The binder covers a helical stretch of a BON domain-containing protein from Pseudomonadota, a surface where a tryptophan and several threonines lie among lysines and small residues.

Target sequence: MKTMTSLTTLALAAALGLGSLASPAQAQTASSSEHSSSMGQAGSDAWITTKVKTELATTKGVSSTDISVQTVDGVVTLTGVLPTKVAVKKAVAAAQSIKGVKSVDDSGLKVK

Starting binder sequence: SIDEEIDEMVDREAERLMNRLKKGFPLFLESIKNKSSKEKKKALIFFGSAAVDSFIDIASKYKSEKKRDALLENIRKLVRFFDNEIENA

The predicted pose of the binder on its target:
């Protein structure tokens, strides 16, 4: 039985807590409903990124470790160098399949 | 073989992370139980993203495609689990 579970769990929880506590965005709590929507969108963007990464990892013919994923306002940006145009098309299709993705910006994907 | 030894080490790494998640998640939920819905969703997204990203990294270390694909399928289930938790927070 592993006894280090508390430390790794604390690291995960601390990462969540540290981001919240240290955020300058809290100093801007005079935010409107629009800023609240922006905070909601930022959370949704982060979760979309995680789901896109998962889909890329499960997509055959695509090396997910070669692709960086960023999501802003539902727009997923993929960057990296892939071996073929087929791999690029598969990566774009995988990202487009995720609920909440408005568009995929593949201008940063290069074929080697 | 060396590949089997690598995969056994990766198995142990995945088991350790799963055990940490199983023990830590109830404590995490307790720590956020009195937060607003918005704050709960944000916390669940960070916790879930960290867990999923860590498992994806572990999956990439397998030499066996069968073992890698099995862990990736479990990661998909974990994503579904967090999707539901976030939606219902």
């Amino acid at each position: 039985m592993k006894t280090m579970t508390s430390l790794t769990t604390l690291a995960l929880a601390a990462a969540l807590g540290l981001g919240s506590l240290a955020s300058p965005a809290q100093a801007q709590t005079a935010s409107s409903s629009e800023h609240s929507s922006s905070m909601g969108q930022a959370g949704s963007d982060a979760w979309i990124t995680t789901k896109v990464k998962t889909e890329l990892a499960t997509t055959k013919g695509v090396s997910s470790t070669d692709i960086s994923v960023q999501t802003v306002d539902g727009v997923v940006t993929l960057t990296g160098v892939l071996p073929t145009k087929v791999a690029v098309k598969k990566a774009v299709a995988a990202a487009q399949s995720i609920k909440g993705v408005k568009s995929v910006d593949d201008s940063g994907l290069k074929v080697k | 073989s060396i590949d089997e030894e690598i995969d056994e080490m990766v198995d142990r790494e995945a088991e350790r992370l799963m055990n940490r998640l199983k023990k830590g998640f109830p404590l995490f939920l307790e720590s956020i139980k009195n937060k607003s819905s918005k704050e709960k969703k944000k916390a669940l997204i960070f916790f879930g993203s960290a867990a999923v990203d860590s498992f994806i990294d572990i999956a990439s270390k397998y030499k066996s495609e069968k073992k890698r694909d099995a862990l990736l399928e479990n990661i998909r289930k974990l994503v579904r689990f967090f999707d539901n938790e976030i939606e219902n927070a």

This 89-residue minibinder meets the target mainly through helices 2 and 3, which cover target W47, T50, K53, T54 and their neighbours. All structures and outcomes here are computed, not measured. Each mutant is made from the incumbent, the best design so far, and compared with it.

What happens with D to L at position 53, in binder helix 2?

Result: Predicted binding is improved, and this mutant becomes the incumbent. The aspartate forms a salt bridge with target K53, whereas leucine rests against both T50 and K53. The threonine methyl group and the lysine's hydrocarbon stem may suit a nonpolar partner, even though binder I56 loses its contact with target K53.

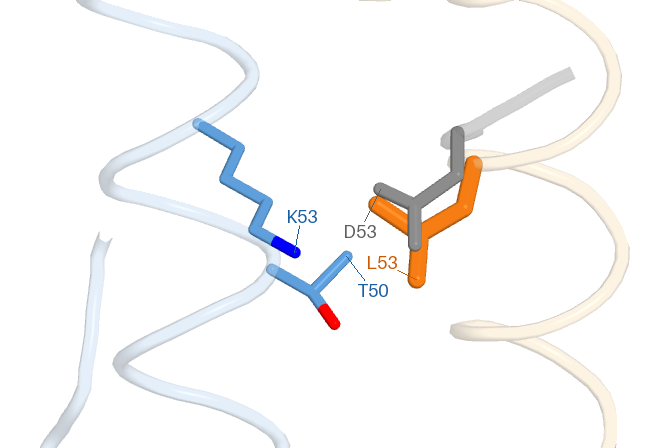
D to L at position 53 beside target T50 and K53, with the old side chain gray, the new one orange and target residues blue. Throughout, dashed lines are the polar contacts of just the one model drawn; some don't hold up in repeat predictions, and the text doesn't count them.

How do V to L at position 52 and K to N at position 61, both in helix 2, fare together?

Result: The modelled interaction gets much weaker. Leucine keeps valine's contact with target T50 and reaches W47, but binder L53 comes away from T50, which suggests crowding. Position 61 has no lasting target contact in either form, though its change could still contribute.

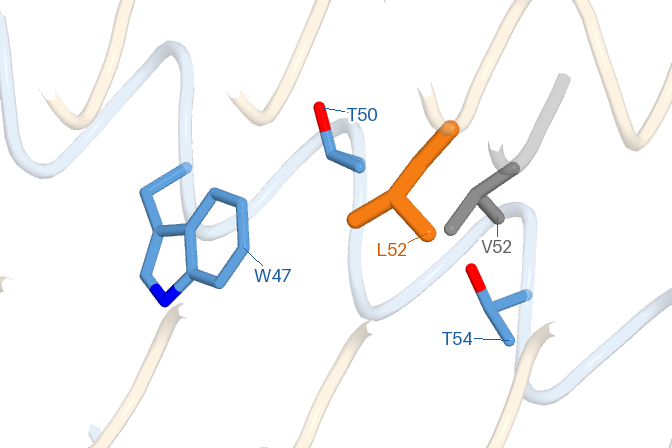
V to L at position 52, with target W47, T50 and T54.

What does K to I at position 42, in helix 2, do?

Result: Predicted binding is essentially unchanged, so the incumbent stays. Either side chain lies against target M39, and lysine's stem may serve about as well as isoleucine here. An added contact between binder F47 and target L12 brings no evident benefit.

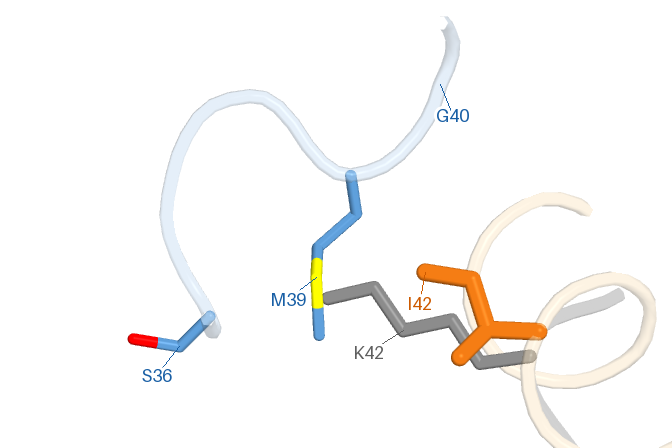
K to I at position 42, with target S36, M39 and G40.

What follows from F to D at position 47 in helix 2, with I to H at position 75 in helix 3?

Result: Predicted binding is sharply reduced. Binder F47 has no stable contact in the incumbent, while aspartate meets target L12. Histidine presses against target T54, which isoleucine only grazes. Both changes put polar groups into contact, perhaps at a cost in lost hydration, but their effects cannot be separated.

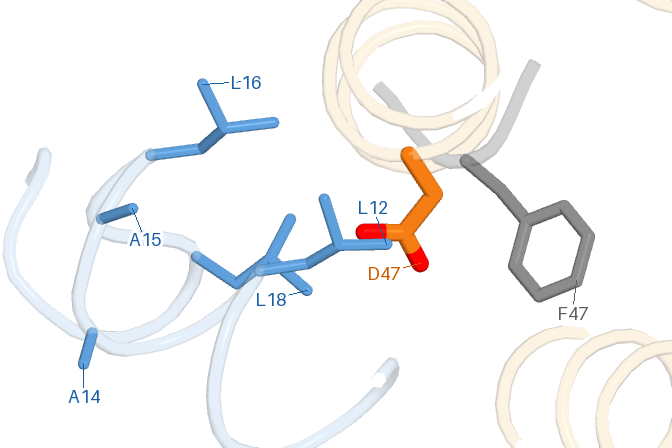
F to D at position 47, with target L12, A14, A15, L16 and L18.

How about F to L at position 28 in helix 1, plus S to L at position 49 in helix 2?

Result: This pair makes the modelled interaction far weaker. Neither residue at position 28 holds a target contact. Binder S49 hydrogen-bonds to target T50, and leucine, though it touches A46 and T50, cannot replace that bond. This is a plausible cause, alongside the lost contacts of binder I45 with target W47 and binder L53 with target K53.

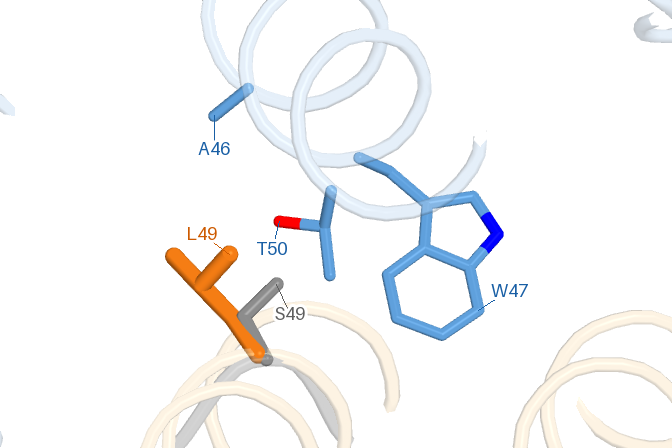
S to L at position 49 near target A46, W47 and T50, with the old binder laid onto the new pose.

What comes of L to P at position 53 and R to A at position 76, in helices 2 and 3?

Result: Predicted binding is greatly reduced. Proline retains target T50 but loses K53, and alanine only brushes T54 and T58, whereas arginine leans on T58. The salt bridge from binder D69 to target K60 also goes. Proline lacks a backbone amide hydrogen and may distort the helix, adding to the cost of a shortened side chain at position 76.

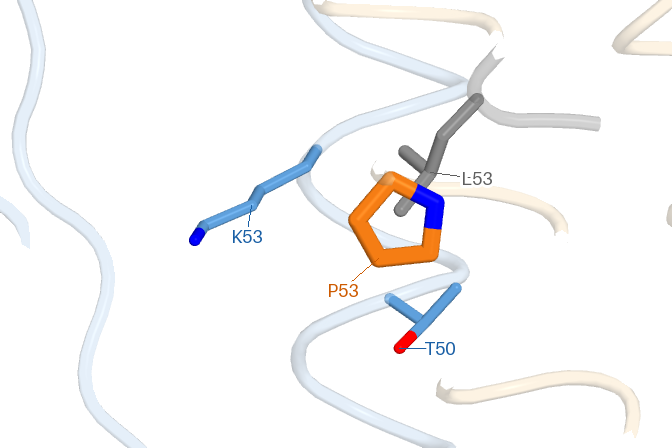
L to P at position 53, with target T50 and K53.

Does E to Y at position 13, in helix 1, make a difference?

Result: The modelled interaction stays about as strong, and the change is not kept. Glutamate has no regular target partner, and tyrosine merely skims target L18. Salt bridges appear from binder E65 and R76 to target K60 and E55, respectively, without a net advantage.

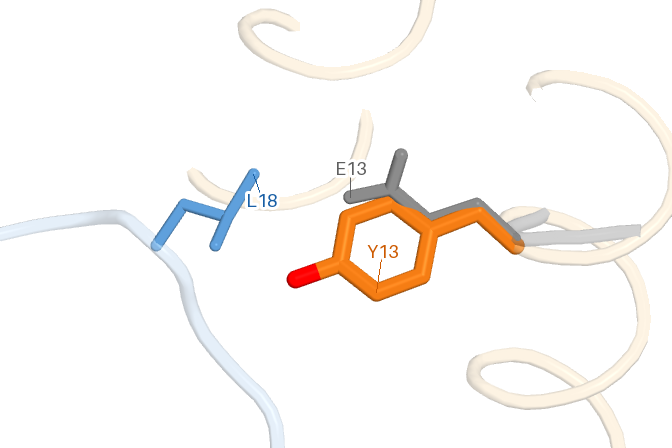
E to Y at position 13 near target L18, with the old binder superimposed on the new pose.

What is the effect of R to M at position 16 in helix 1, with I to Y at position 56 in helix 2?

Result: The modelled interaction becomes much weaker. Position 16 makes no persistent contact before or after. At position 56, tyrosine trades isoleucine's contact with target T54 for A57, and binder D69 loses its salt bridge to target K60. The ring may be too bulky to sit where isoleucine does.

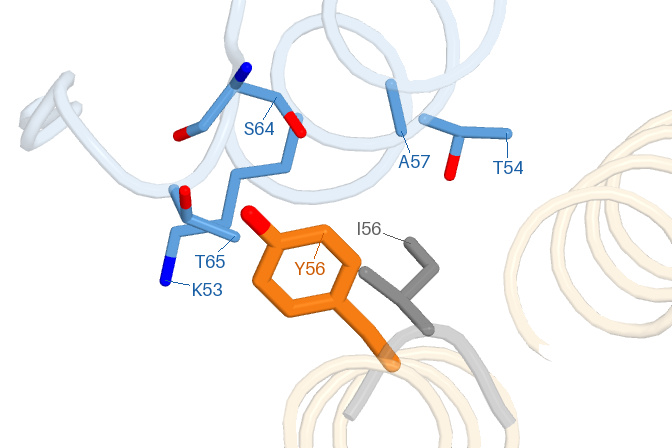
I to Y at position 56, with target K53, T54, A57, S64 and T65.

And if I to Y at position 56 comes with L to Y at position 53?

Result: Again, predicted binding is greatly reduced. Binder Y53 hydrogen-bonds to target T50 but loses leucine's contact with K53. Binder Y56 bonds to target T54 and the backbone of K53 and T54. Meanwhile, binder S49 loses both its hydrogen bond and its packing with target T50. New hydrogen bonds apparently cannot pay for disturbing the existing fit.

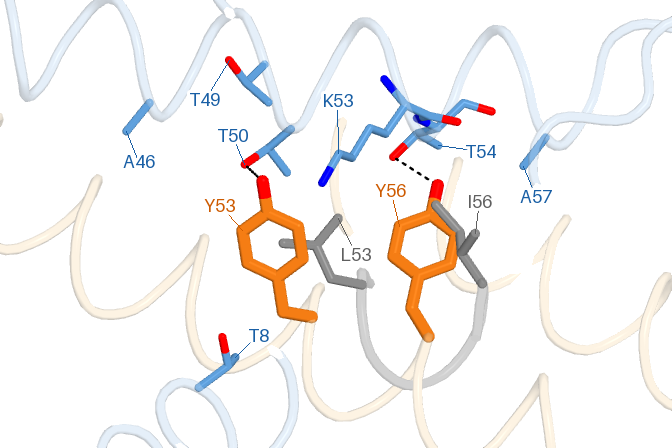
L to Y at position 53 and I to Y at position 56, with target residues including T50, K53, T54 and A57.

How does the design respond to V to Y at position 79, in helix 3?

Result: Its modelled interaction gets far weaker. Valine sits against target K51 and T54; tyrosine also reaches W47 and hydrogen-bonds to E55. However, the binder shifts, separating its L53 from target K53 and its D69 from target K60. A compact side chain probably lets the helices seat better.

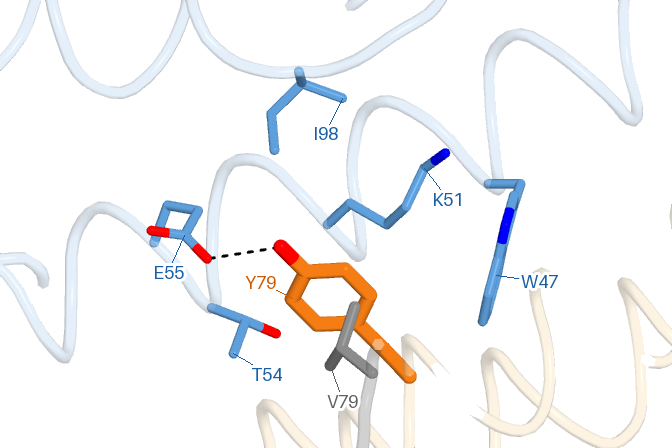
V to Y at position 79, with target W47, K51, T54, E55 and I98.

What about F to D at position 47 together with I to L at position 56?

Result: Predicted binding is about the same, and neither change is carried forward. Aspartate just grazes target L18. Leucine keeps target T54 and picks up K53 as binder L53 lets go of it. Since aspartate is tolerated here, suspicion for its earlier pairing falls more on the histidine at position 75, although leucine could be masking a cost.

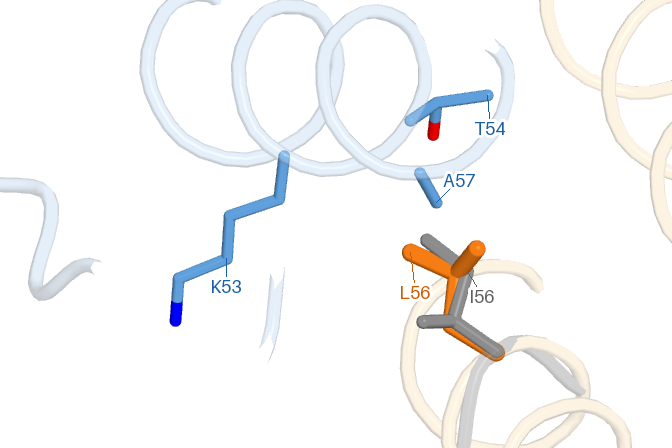
I to L at position 56 near target K53, T54 and A57, with the old binder overlaid on the new pose.

Where does F to I at position 46, in helix 2, leave the design?

Result: Predicted binding is effectively unchanged, and the incumbent keeps its phenylalanine. Neither side chain engages the target consistently in these models, which may explain the indifference.

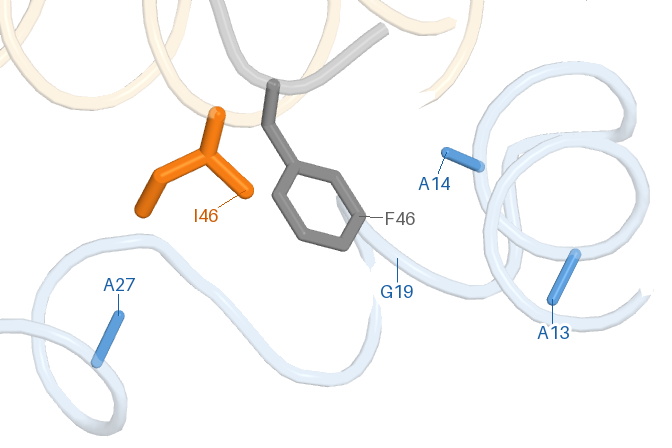
F to I at position 46, with target A13, A14, G19 and A27.

What happens in helix 3 with L to D at position 72 and F to W at position 82?

Result: The modelled interaction gets weaker, and the binder adopts a different pose. Leucine covers target A57 and T58, while aspartate touches only T58. Either aromatic residue at position 82 meets target W47. Lost nonpolar cover is a reasonable explanation, though the larger ring may also matter.

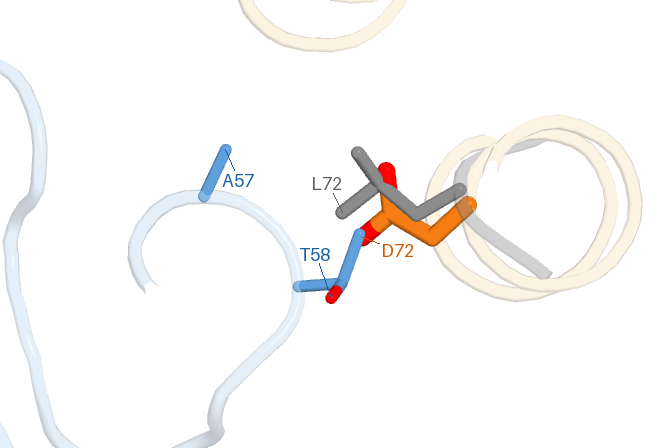
L to D at position 72 near target A57 and T58, with the old binder laid onto the new pose.

How does L to K at position 72 do on its own?

Result: Predicted binding is reduced. Lysine retains the contacts with target A57 and T58 and adds a hydrogen bond to the A57 backbone, so the contacts alone do not explain the loss. With mutants of either charge falling behind, this position seems to prefer a nonpolar residue.

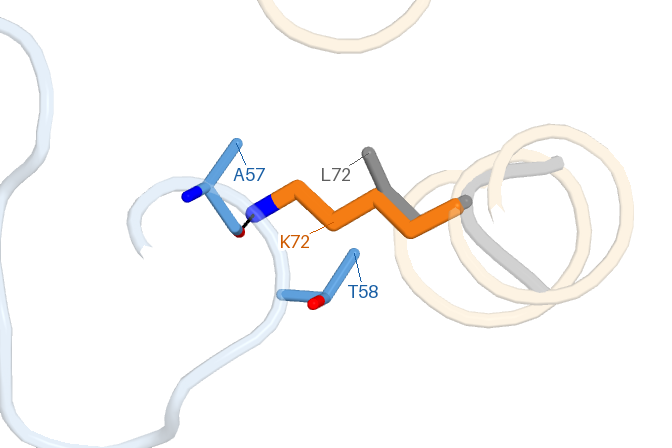
L to K at position 72 near target A57 and T58, with the old binder superimposed on the new pose.

What do I to K at position 45 and I to L at position 56, both in helix 2, produce?

Result: The modelled interaction gets stronger, and both changes enter the incumbent. Lysine preserves isoleucine's packing against target G43 and W47 and adds a hydrogen bond to S44, as suits a long stem with a polar tip. Leucine spans target K53 and T54. Binder F46 now meets target G43, and binder V52 and V79 reach target W47, although binder L53 and D69 lose their lysine partners. Neither change is tested alone, so the credit stays with the pair.

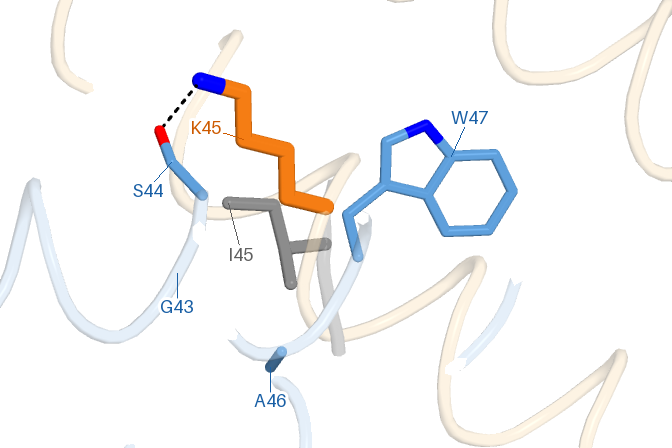
I to K at position 45, with target G43, S44, A46 and W47.

What follows from K to I at position 42 in helix 2, with R to K at position 76 in helix 3?

Result: Predicted binding is improved, making this mutant the incumbent. Isoleucine lies against target G40 as well as M39. Lysine keeps arginine's contact with target T58, which binder L72 now also touches. The change at position 42 is neutral alone on an earlier incumbent, so the gain may reflect position 76, the combination or the altered surroundings.

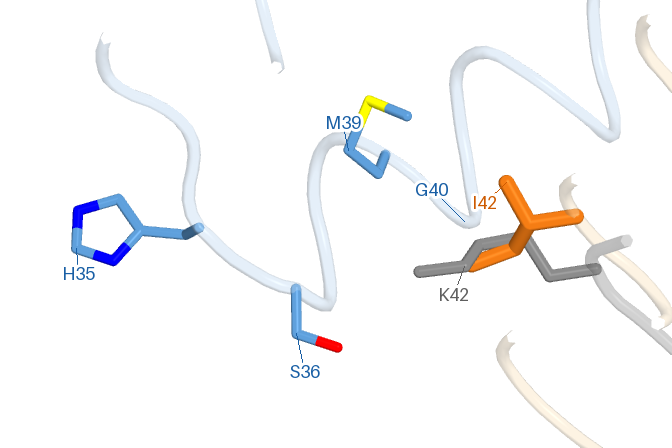
K to I at position 42, with target H35, S36, M39 and G40.

What does E to Y at position 87, in helix 3, do?

Result: The modelled interaction holds about level, and the change is not kept. Neither residue has a sustained target contact, so there is probably little to gain or lose here.

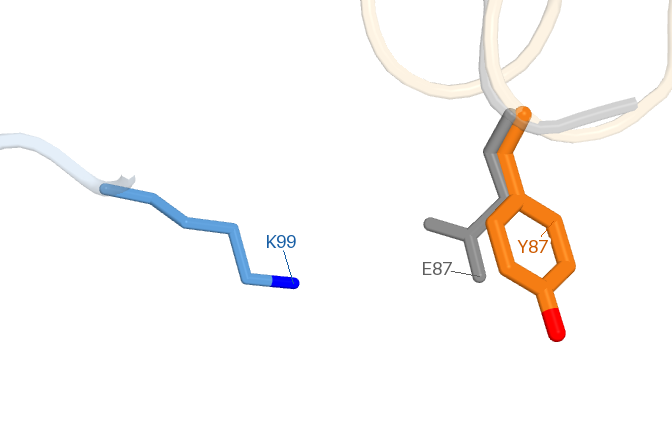
E to Y at position 87, with target K99.

The best design overall carries K to I at position 42, I to K at position 45, D to L at position 53, I to L at position 56 and R to K at position 76. Its predicted binding is greatly improved over the start, and its interface is modelled with confidence.

Final binder sequence: SIDEEIDEMVDREAERLMNRLKKGFPLFLESIKNKSSKEKKIALKFFGSAAVLSFLDIASKYKSEKKRDALLENIKKLVRFFDNEIENA

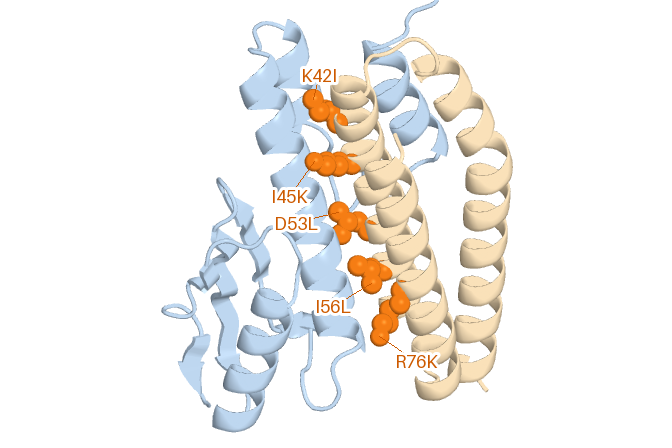
The whole final complex, with the target pale blue, the binder pale orange and side chains that differ from the start as orange spheres.

Against this target, the predictions favor moderately sized nonpolar side chains along the target helix. In the binder, I42 covers target M39 and G40, V52 and L53 cover target T50, L56 covers target K53 and T54, and L72 covers target A57 and T58. Target W47 is surrounded by binder V52, V79, F82, I86 and the stem of K45.

The favored design also has well-placed polar groups: binder K45 bonds to target S44, the small binder S49 to target T50, and binder D83 to target W47 and K51. Positions 83 and 86 are never varied, so their roles rest on the modelled contacts alone.

The predictions disfavor tyrosine at binder position 79 and lysine at 72. Paired changes suggest, less firmly, avoiding leucine at 49 or 52, proline at 53, tyrosine at 53 or 56, aspartate at 72 and histidine at 75. Extra contacts from a bulkier residue do not ensure better predicted binding, so judge each change by the fit of the whole interface.